# Substitutions in a minibinder designed against a phage head-tail joining protein

The target is a phage head-tail joining protein from bacteria.

Target sequence: MYFSEKITLRTEVITVDEYGFTSTENVDVEVWADKKTAKRSEFYSAHTAGIEVSAVFTVNDYSDEKVLIHDTKEYDVIRAYRKGEGEYELTCSDRRV

Starting minibinder: QSASERIIRAARRYLARNDNDEAQMIRSLLRFFILLLRAIRQAERAMRRLAQQGRAGRAAEIYRDLREQLQRVRRRLERTRIRRLLQ

Predicted complex (target, then binder):
Amino acid sequence: MYFSEKITLRTEVITVDEYGFTSTENVDVEVWADKKTAKRSEFYSAHTAGIEVSAVFTVNDYSDEKVLIHDTKEYDVIRAYRKGEGEYELTCSDRRV
Amino acid sequence: QSASERIIRAARRYLARNDNDEAQMIRSLLRFFILLLRAIRQAERAMRRLAQQGRAGRAAEIYRDLREQLQRVRRRLERTRIRRLLQ
């Protein structure tokens, strides 16, 4: 397994100013990942549930980020599976607008 | 010296001497950590101001969520090689 792909994990952070107005700030963390074609079982299960899986990434650092960016393409992280200490397999679908 | 100041110092010391893959991740996490600290202070000020108007509820929710995110980012930083510098 080679962590040769650079990805960005994005968290949408809600903040509040002194007047009570809220805003959303995107916070990006760059990590190295291994990109895989979706496994047959993941592809089959997702299609049965009506979800279209487009990519799977393995990372060694993950804290429930919901958006993944690779080569300027944005993905939704629809499942995170813990493979071991700190290692997660992230199942991703294409982000809709 | 607070726990947050110790973490920032350790991360900066590591980054001053390293520019590897782990340093790239630590730099991103440090920026996130600092943003969360600032956002938490801002949310605290909002809570105090809006409490005078009975309107602090949303700010208190955001404050709590930011604190939870801070703890998650702190744990991520503590799992990195800066751990050795957190004496």

All structures and outcomes described here are computational predictions, and none is a binding measurement.

## 1. D21Y+A59M

In the starting binder, Asp21 on helix 2 rests against target Trp32, while Ala59 on helix 3 grazes target Val16. The variant ranks far lower, and the starting sequence remains the working design. No reliable complex is predicted. Both side chains grow, so crowding is plausible at either site.

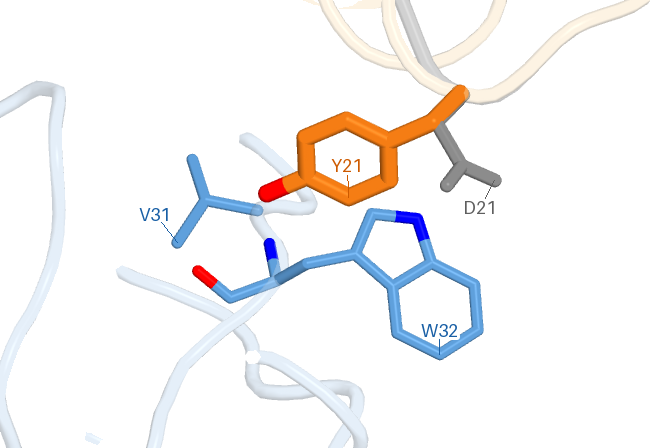
D21Y superposed on the earlier pose near target Val31 and Trp32, with the old side chain gray, the new one orange and target residues blue. The close-ups each come from a single predicted structure, whose polar contacts are dashed; the text counts only contacts that most of the models share.

## 2. L35P+A46V+L66W

Binder Leu35 lies against target Val27 and Ala46 against Val16 and Glu18, while Leu66 only brushes Val13 and Ile14. These substitutions are predicted to weaken binding greatly and are discarded. The model cannot place the binder with confidence. Proline may disrupt helix 2, although the added bulk of valine or tryptophan could also be responsible.

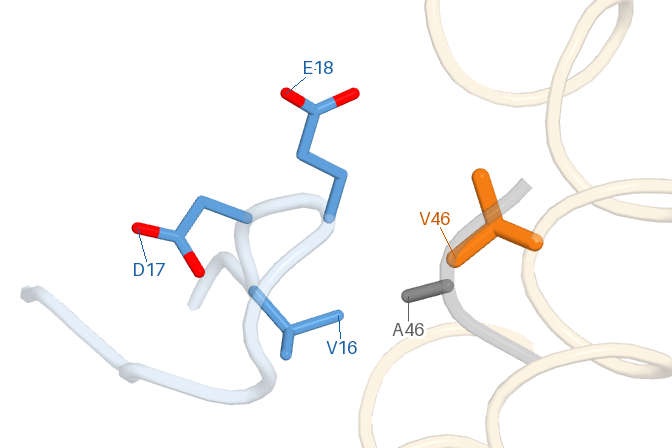
A46V superposed on the earlier pose beside target Val16, Asp17 and Glu18.

## 3. F32A+I62P

Binder Phe32 covers target Thr11, Val13 and Val27, and Ile62 lies along the target strand from Ile14 to Val16. The variant ranks far worse and is set aside. Its docking is uncertain. Proline lacks the backbone hydrogen-bond donor that helix 3 needs, but its effect cannot be separated from the loss of the aromatic ring.

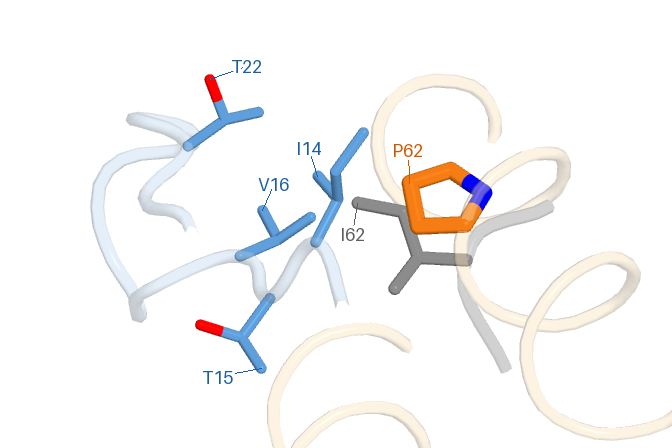
I62P with target Ile14, Thr15, Val16 and Thr22.

## 4. R55Y+Q69I

On binder helix 3, Arg55 makes marginal contact with target Tyr19, as Gln69 does with Thr11 and Val13. A much weaker binder is expected, so neither substitution is kept. No dependable binding mode emerges, a result that such light original contacts do not explain.

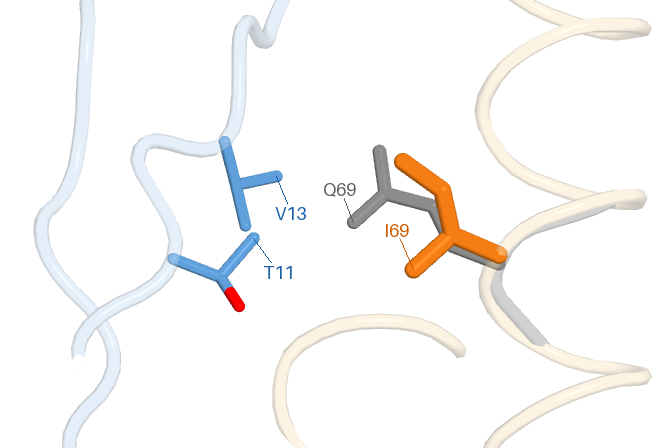
Q69I superposed on the earlier pose near target Thr11 and Val13.

## 5. Q24E+M25R+A39L

These positions all belong to binder helix 2. Gln24 just reaches target Lys6, Met25 lies against Val31 and Asp61, and Ala39 skims Thr15. The combination is predicted to strengthen binding and becomes the working design.

Glu24 forms a salt bridge with target Lys6. Arg25 retains the methionine's packing and adds a salt bridge to Asp61, while Leu39 settles against Thr15. Elsewhere, binder Phe32 gains contact with target Val29, and Ala59 with Val16. Binder Gln42 trades its packing against Val16 and Asp17 for a hydrogen bond to the Val16 backbone, and Leu35 loses its hold on Val27. Complementary charges and fuller packing probably account for the gain, though no substitution is tested alone.

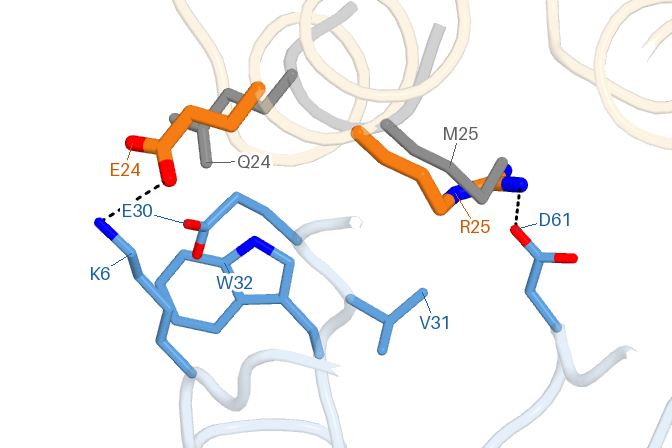
M25R and Q24E with target Lys6, Glu30, Val31, Trp32 and Asp61.

## 6. L36V+R49E

Binder Leu36 lightly touches target Val13, and Arg49 both leans against Glu18 and forms a salt bridge with it. The variant ranks far below the working design, which stands. The predicted arrangement is unreliable. Charge reversal would set glutamate against glutamate, a likely penalty, and valine is also less suited to a helix than leucine.

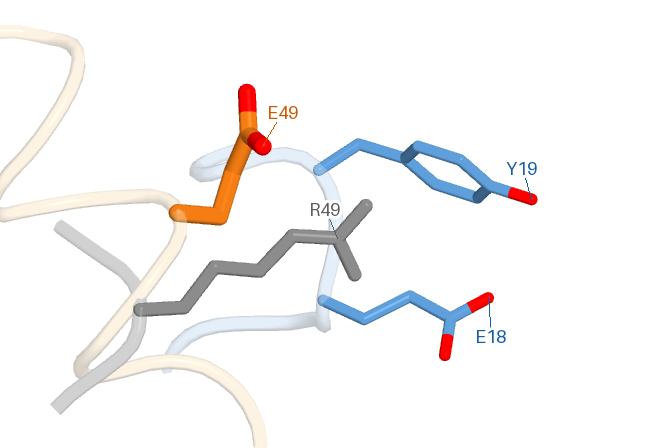
R49E with target Glu18 and Tyr19.

## 7. R25K+A46E

Binder Arg25 contacts target Val31 and pairs with Asp61, while Ala46 now only skirts Val16, Asp17 and Glu18. Predicted binding weakens sharply, and the pair is rejected. No convincing complex forms in the model. Lysine preserves the positive charge, so suspicion falls more on placing a glutamate beside the target's acidic residues, although either could contribute.

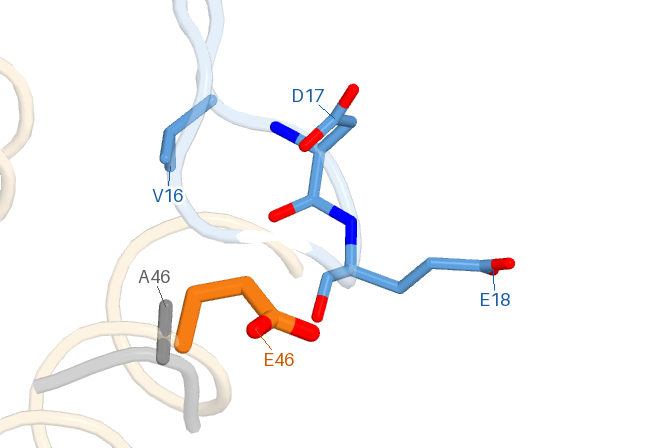
A46E with target Val16, Asp17 and Glu18.

## 8. F32D+Q42W

Binder Phe32 sits on target Val13, Val27 and Val29, and Gln42 hydrogen-bonds to the Val16 backbone. This variant is expected to be a far weaker binder and is dropped. Its position on the target is unresolved. Aspartate would bring a charge onto a nonpolar patch, and tryptophan is probably too bulky to reproduce the glutamine's hydrogen bond.

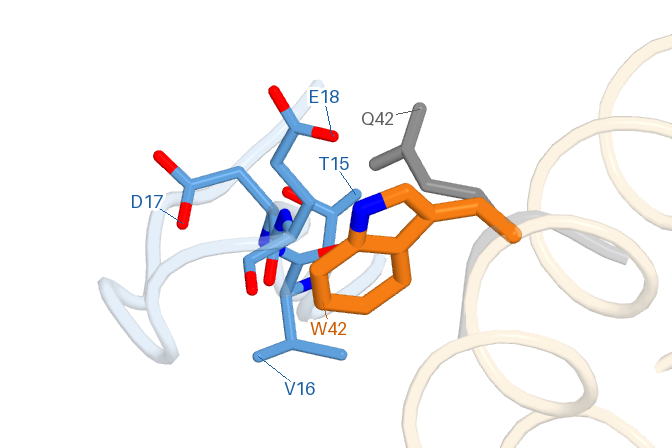
Q42W superposed on the earlier pose beside target Thr15, Val16, Asp17 and Glu18.

## 9. S4A+R13Q+V73I

Binder Ser4 and Arg13 on helix 1, and Val73 on helix 3, make no persistent contact with the target. The variant ranks much worse, leaving the working design unchanged. The model finds no trustworthy docking. Interface contacts offer no explanation, though an effect on the binder's own fold is possible.

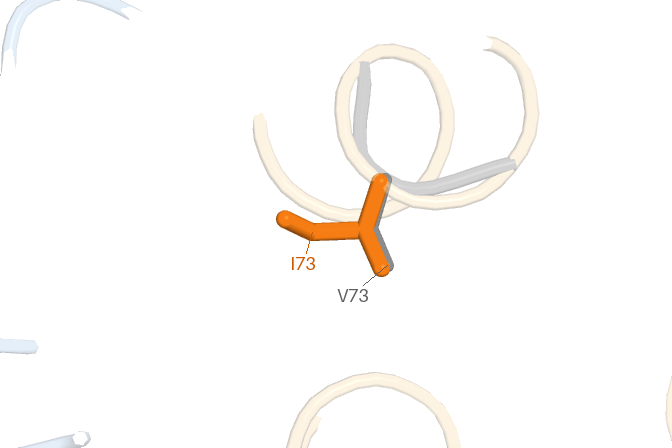
V73I superposed on the earlier pose, with no target residue near enough to draw.

## 10. G57R+Q69N+E78L

On binder helix 3, Gly57 and Glu78 have no stable target contact, and Gln69 brushes Thr11 and Val13. The variant ranks lower and is not retained. Arg57 and Leu78 do not engage the target either, while the shorter Asn69 grazes only Thr11. On helix 2, Asp21 loses contact with target Trp32, Arg25 loses Val31, and Ser28 loses its hydrogen bond to the Glu30 backbone. These distant losses suggest a shift in how the binder sits.

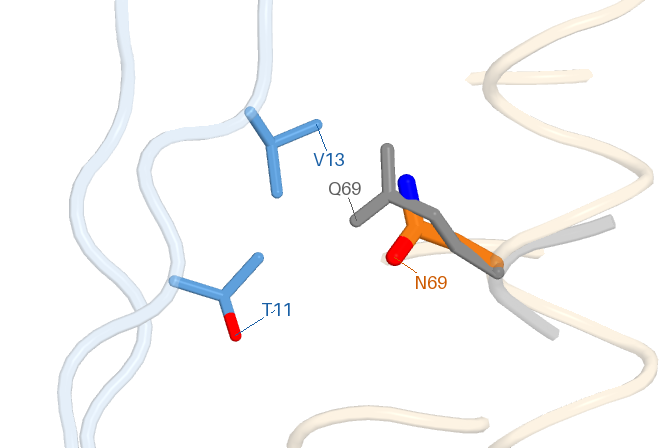
Q69N with target Thr11 and Val13.

## 11. L29N+R72E

Binder Leu29 rests on target Val29, and Arg72 makes glancing contact with Ser63. The substitutions are predicted to weaken binding severely, and both are abandoned. No well-defined complex results. Asparagine is probably a poor partner for valine, and Glu72 may be repelled by the acidic target loop around Ser63.

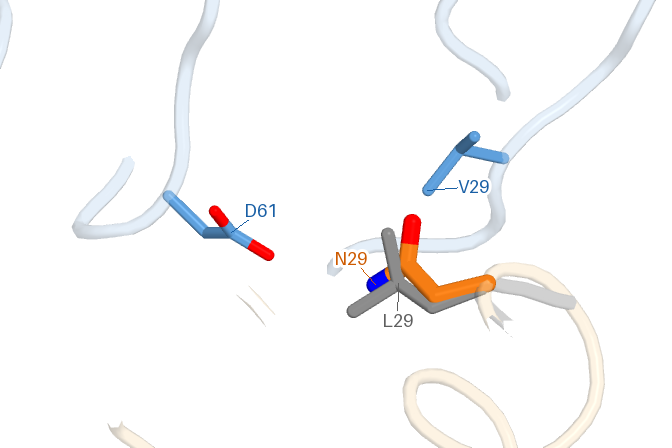
L29N superposed on the earlier pose near target Val29 and Asp61.

## 12. R25Y+I62N+R79H

Binder Arg25 contacts target Val31 and Asp61, Ile62 fits against Ile14, Thr15, Val16 and Thr22, and Arg79 just reaches Asp61. The ranking is far worse, so the working design is kept. The binder's placement is doubtful. Removing positive charge near Asp61 and making position 62 polar are both plausible causes.

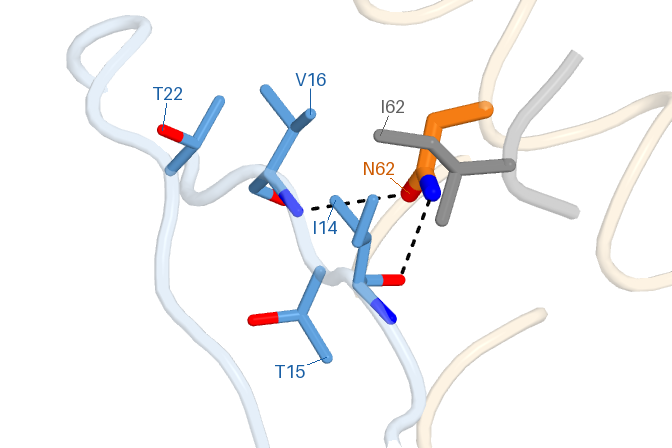
I62N with target Ile14, Thr15, Val16 and Thr22.

## 13. D21E+Q69H

Binder Asp21 lies against target Trp32, and Gln69 sits at the fringe of Thr11 and Val13. The variant is expected to be a much weaker binder and goes no further. It yields no credible docking, which the contacts do not readily explain. Every variant altering position 21 or 69 ranks lower, but always with other substitutions present.

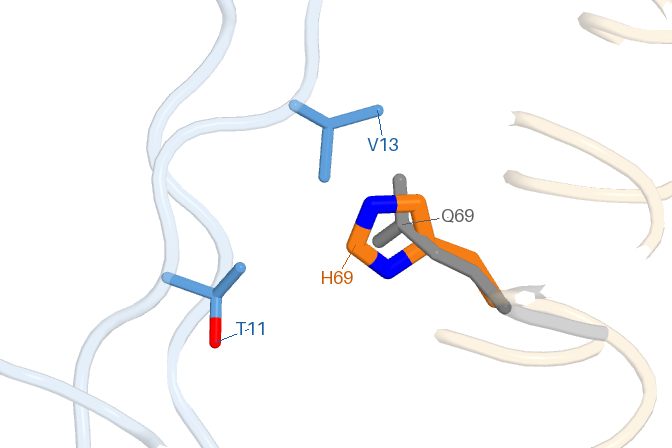
Q69H superposed on the earlier pose near target Thr11 and Val13.

## 14. F32A+G57A

Binder Phe32 spans target Val13, Val27 and Val29, whereas Gly57 has no lasting target contact. This variant ranks far higher and becomes the working design.

Ala32 only grazes target Val27, Asp28 and Val29, and Ala57 makes no steady contact. Binder Leu35 and Leu39 now reach target Glu25, and Leu36 meets Val27. In exchange, binder Ser28 loses its packing against Val29, and Arg25 loses its packing against Val31 and Asp61 while keeping the salt bridge.

Removing the ring may let helix 2 settle against the target strand, and alanine in place of glycine may stabilize helix 3. Neither can be credited alone. F32A also appears in variant 3, which suggests that the loss there reflects I62P or the different sequence background.

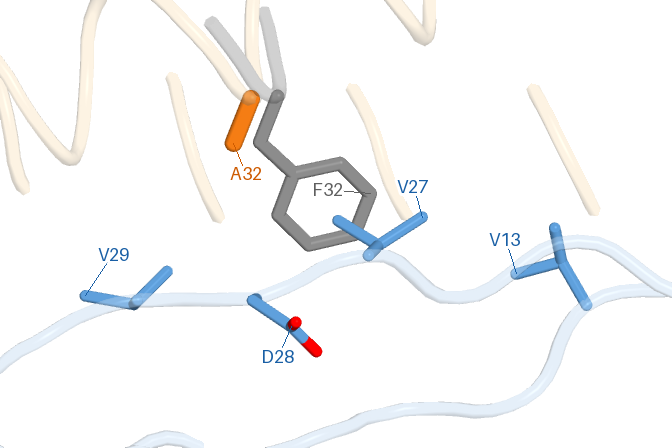
F32A with target Val13, Val27, Asp28 and Val29.

## 15. L50I+R72N

Binder Leu50 lies over target Gly20, and Arg72 brushes Ser63 and Asp64. Binding is predicted to weaken, and the substitutions are not adopted. Ile50 still covers Gly20, while Asn72 grazes only Ser63. Binder Gln42 gains contact with target Asp17, but Ala59 loses Val16. The cost may come from removing a positive charge near the acidic loop, or from isoleucine's lower helix propensity.

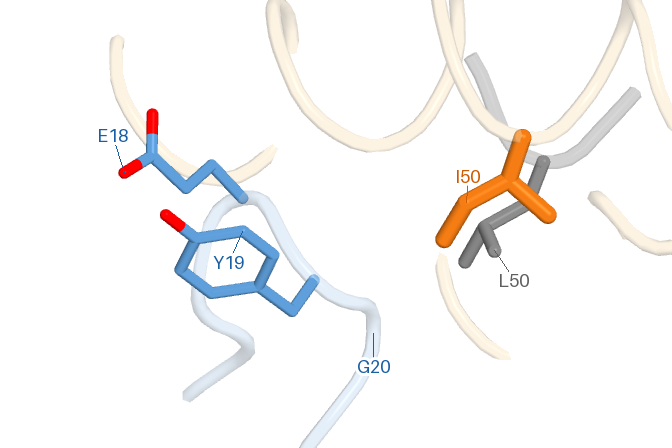
L50I with target Glu18, Tyr19 and Gly20.

## 16. L29K+L66R

Binder Leu29 and Leu66 rest against target Val29 and Val13, respectively. The variant ranks far lower and is discarded. The model gives no dependable complex. Both substitutions put a charge against a valine, probably spoiling hydrophobic packing, and the result at position 29 is consistent with variant 11.

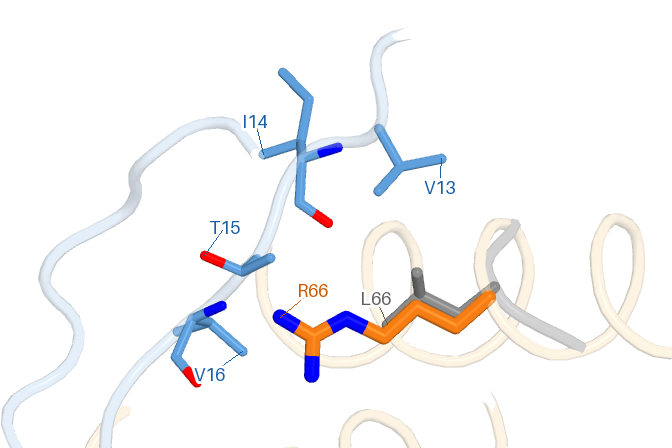
L66R superposed on the earlier pose beside target Val13, Ile14, Thr15 and Val16.

## What the predictions favor

The best design is variant 14, carrying Q24E+M25R+F32A+A39L+G57A. It ranks far above the start, and its interface is predicted with confidence.

Final sequence: QSASERIIRAARRYLARNDNDEAERIRSLLRAFILLLRLIRQAERAMRRLAQQGRAARAAEIYRDLREQLQRVRRRLERTRIRRLLQ

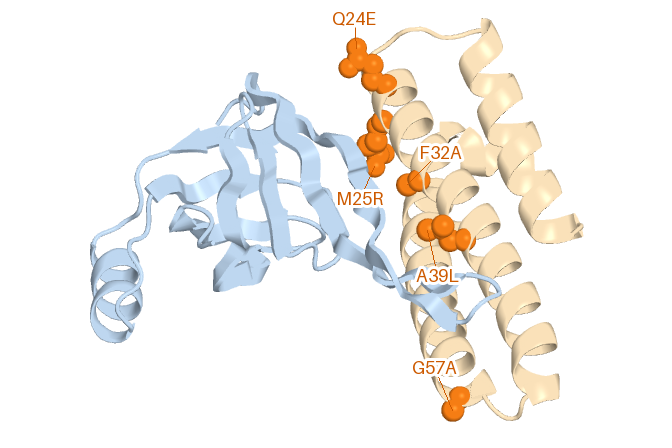
The final complex, with the target pale blue, the binder pale orange and side chains that differ from the start as orange spheres.

The predictions favor aliphatic side chains on binder helices 2 and 3 facing the target's strands. Binder Leu29 meets target Val29, while Leu35, Leu36 and Leu39 together cover Val27, Glu25 and Thr15. Binder Leu66 meets target Val13, Ile62 follows Ile14 to Val16, and Leu50 covers Gly20. Alanine suits binder positions 46 and 59 beside target Val16, and also position 32 in the final background.

Polar contacts complete the modelled interface. Binder Ser28 and Gln42 hydrogen-bond to the backbones of target Glu30 and Val16. Binder Glu24 pairs with target Lys6, Arg49 with Glu18, Arg25 with Asp61, and Arg76 with Asp61 and Glu65.

Because the substitutions are tested in combination, individual preferences remain inferences. On that basis, the predictions disfavor proline within the helices, polar or charged residues at binder positions 29, 62 and 66, added bulk at positions 42 and 46, and acidic side chains facing the target's acidic loops.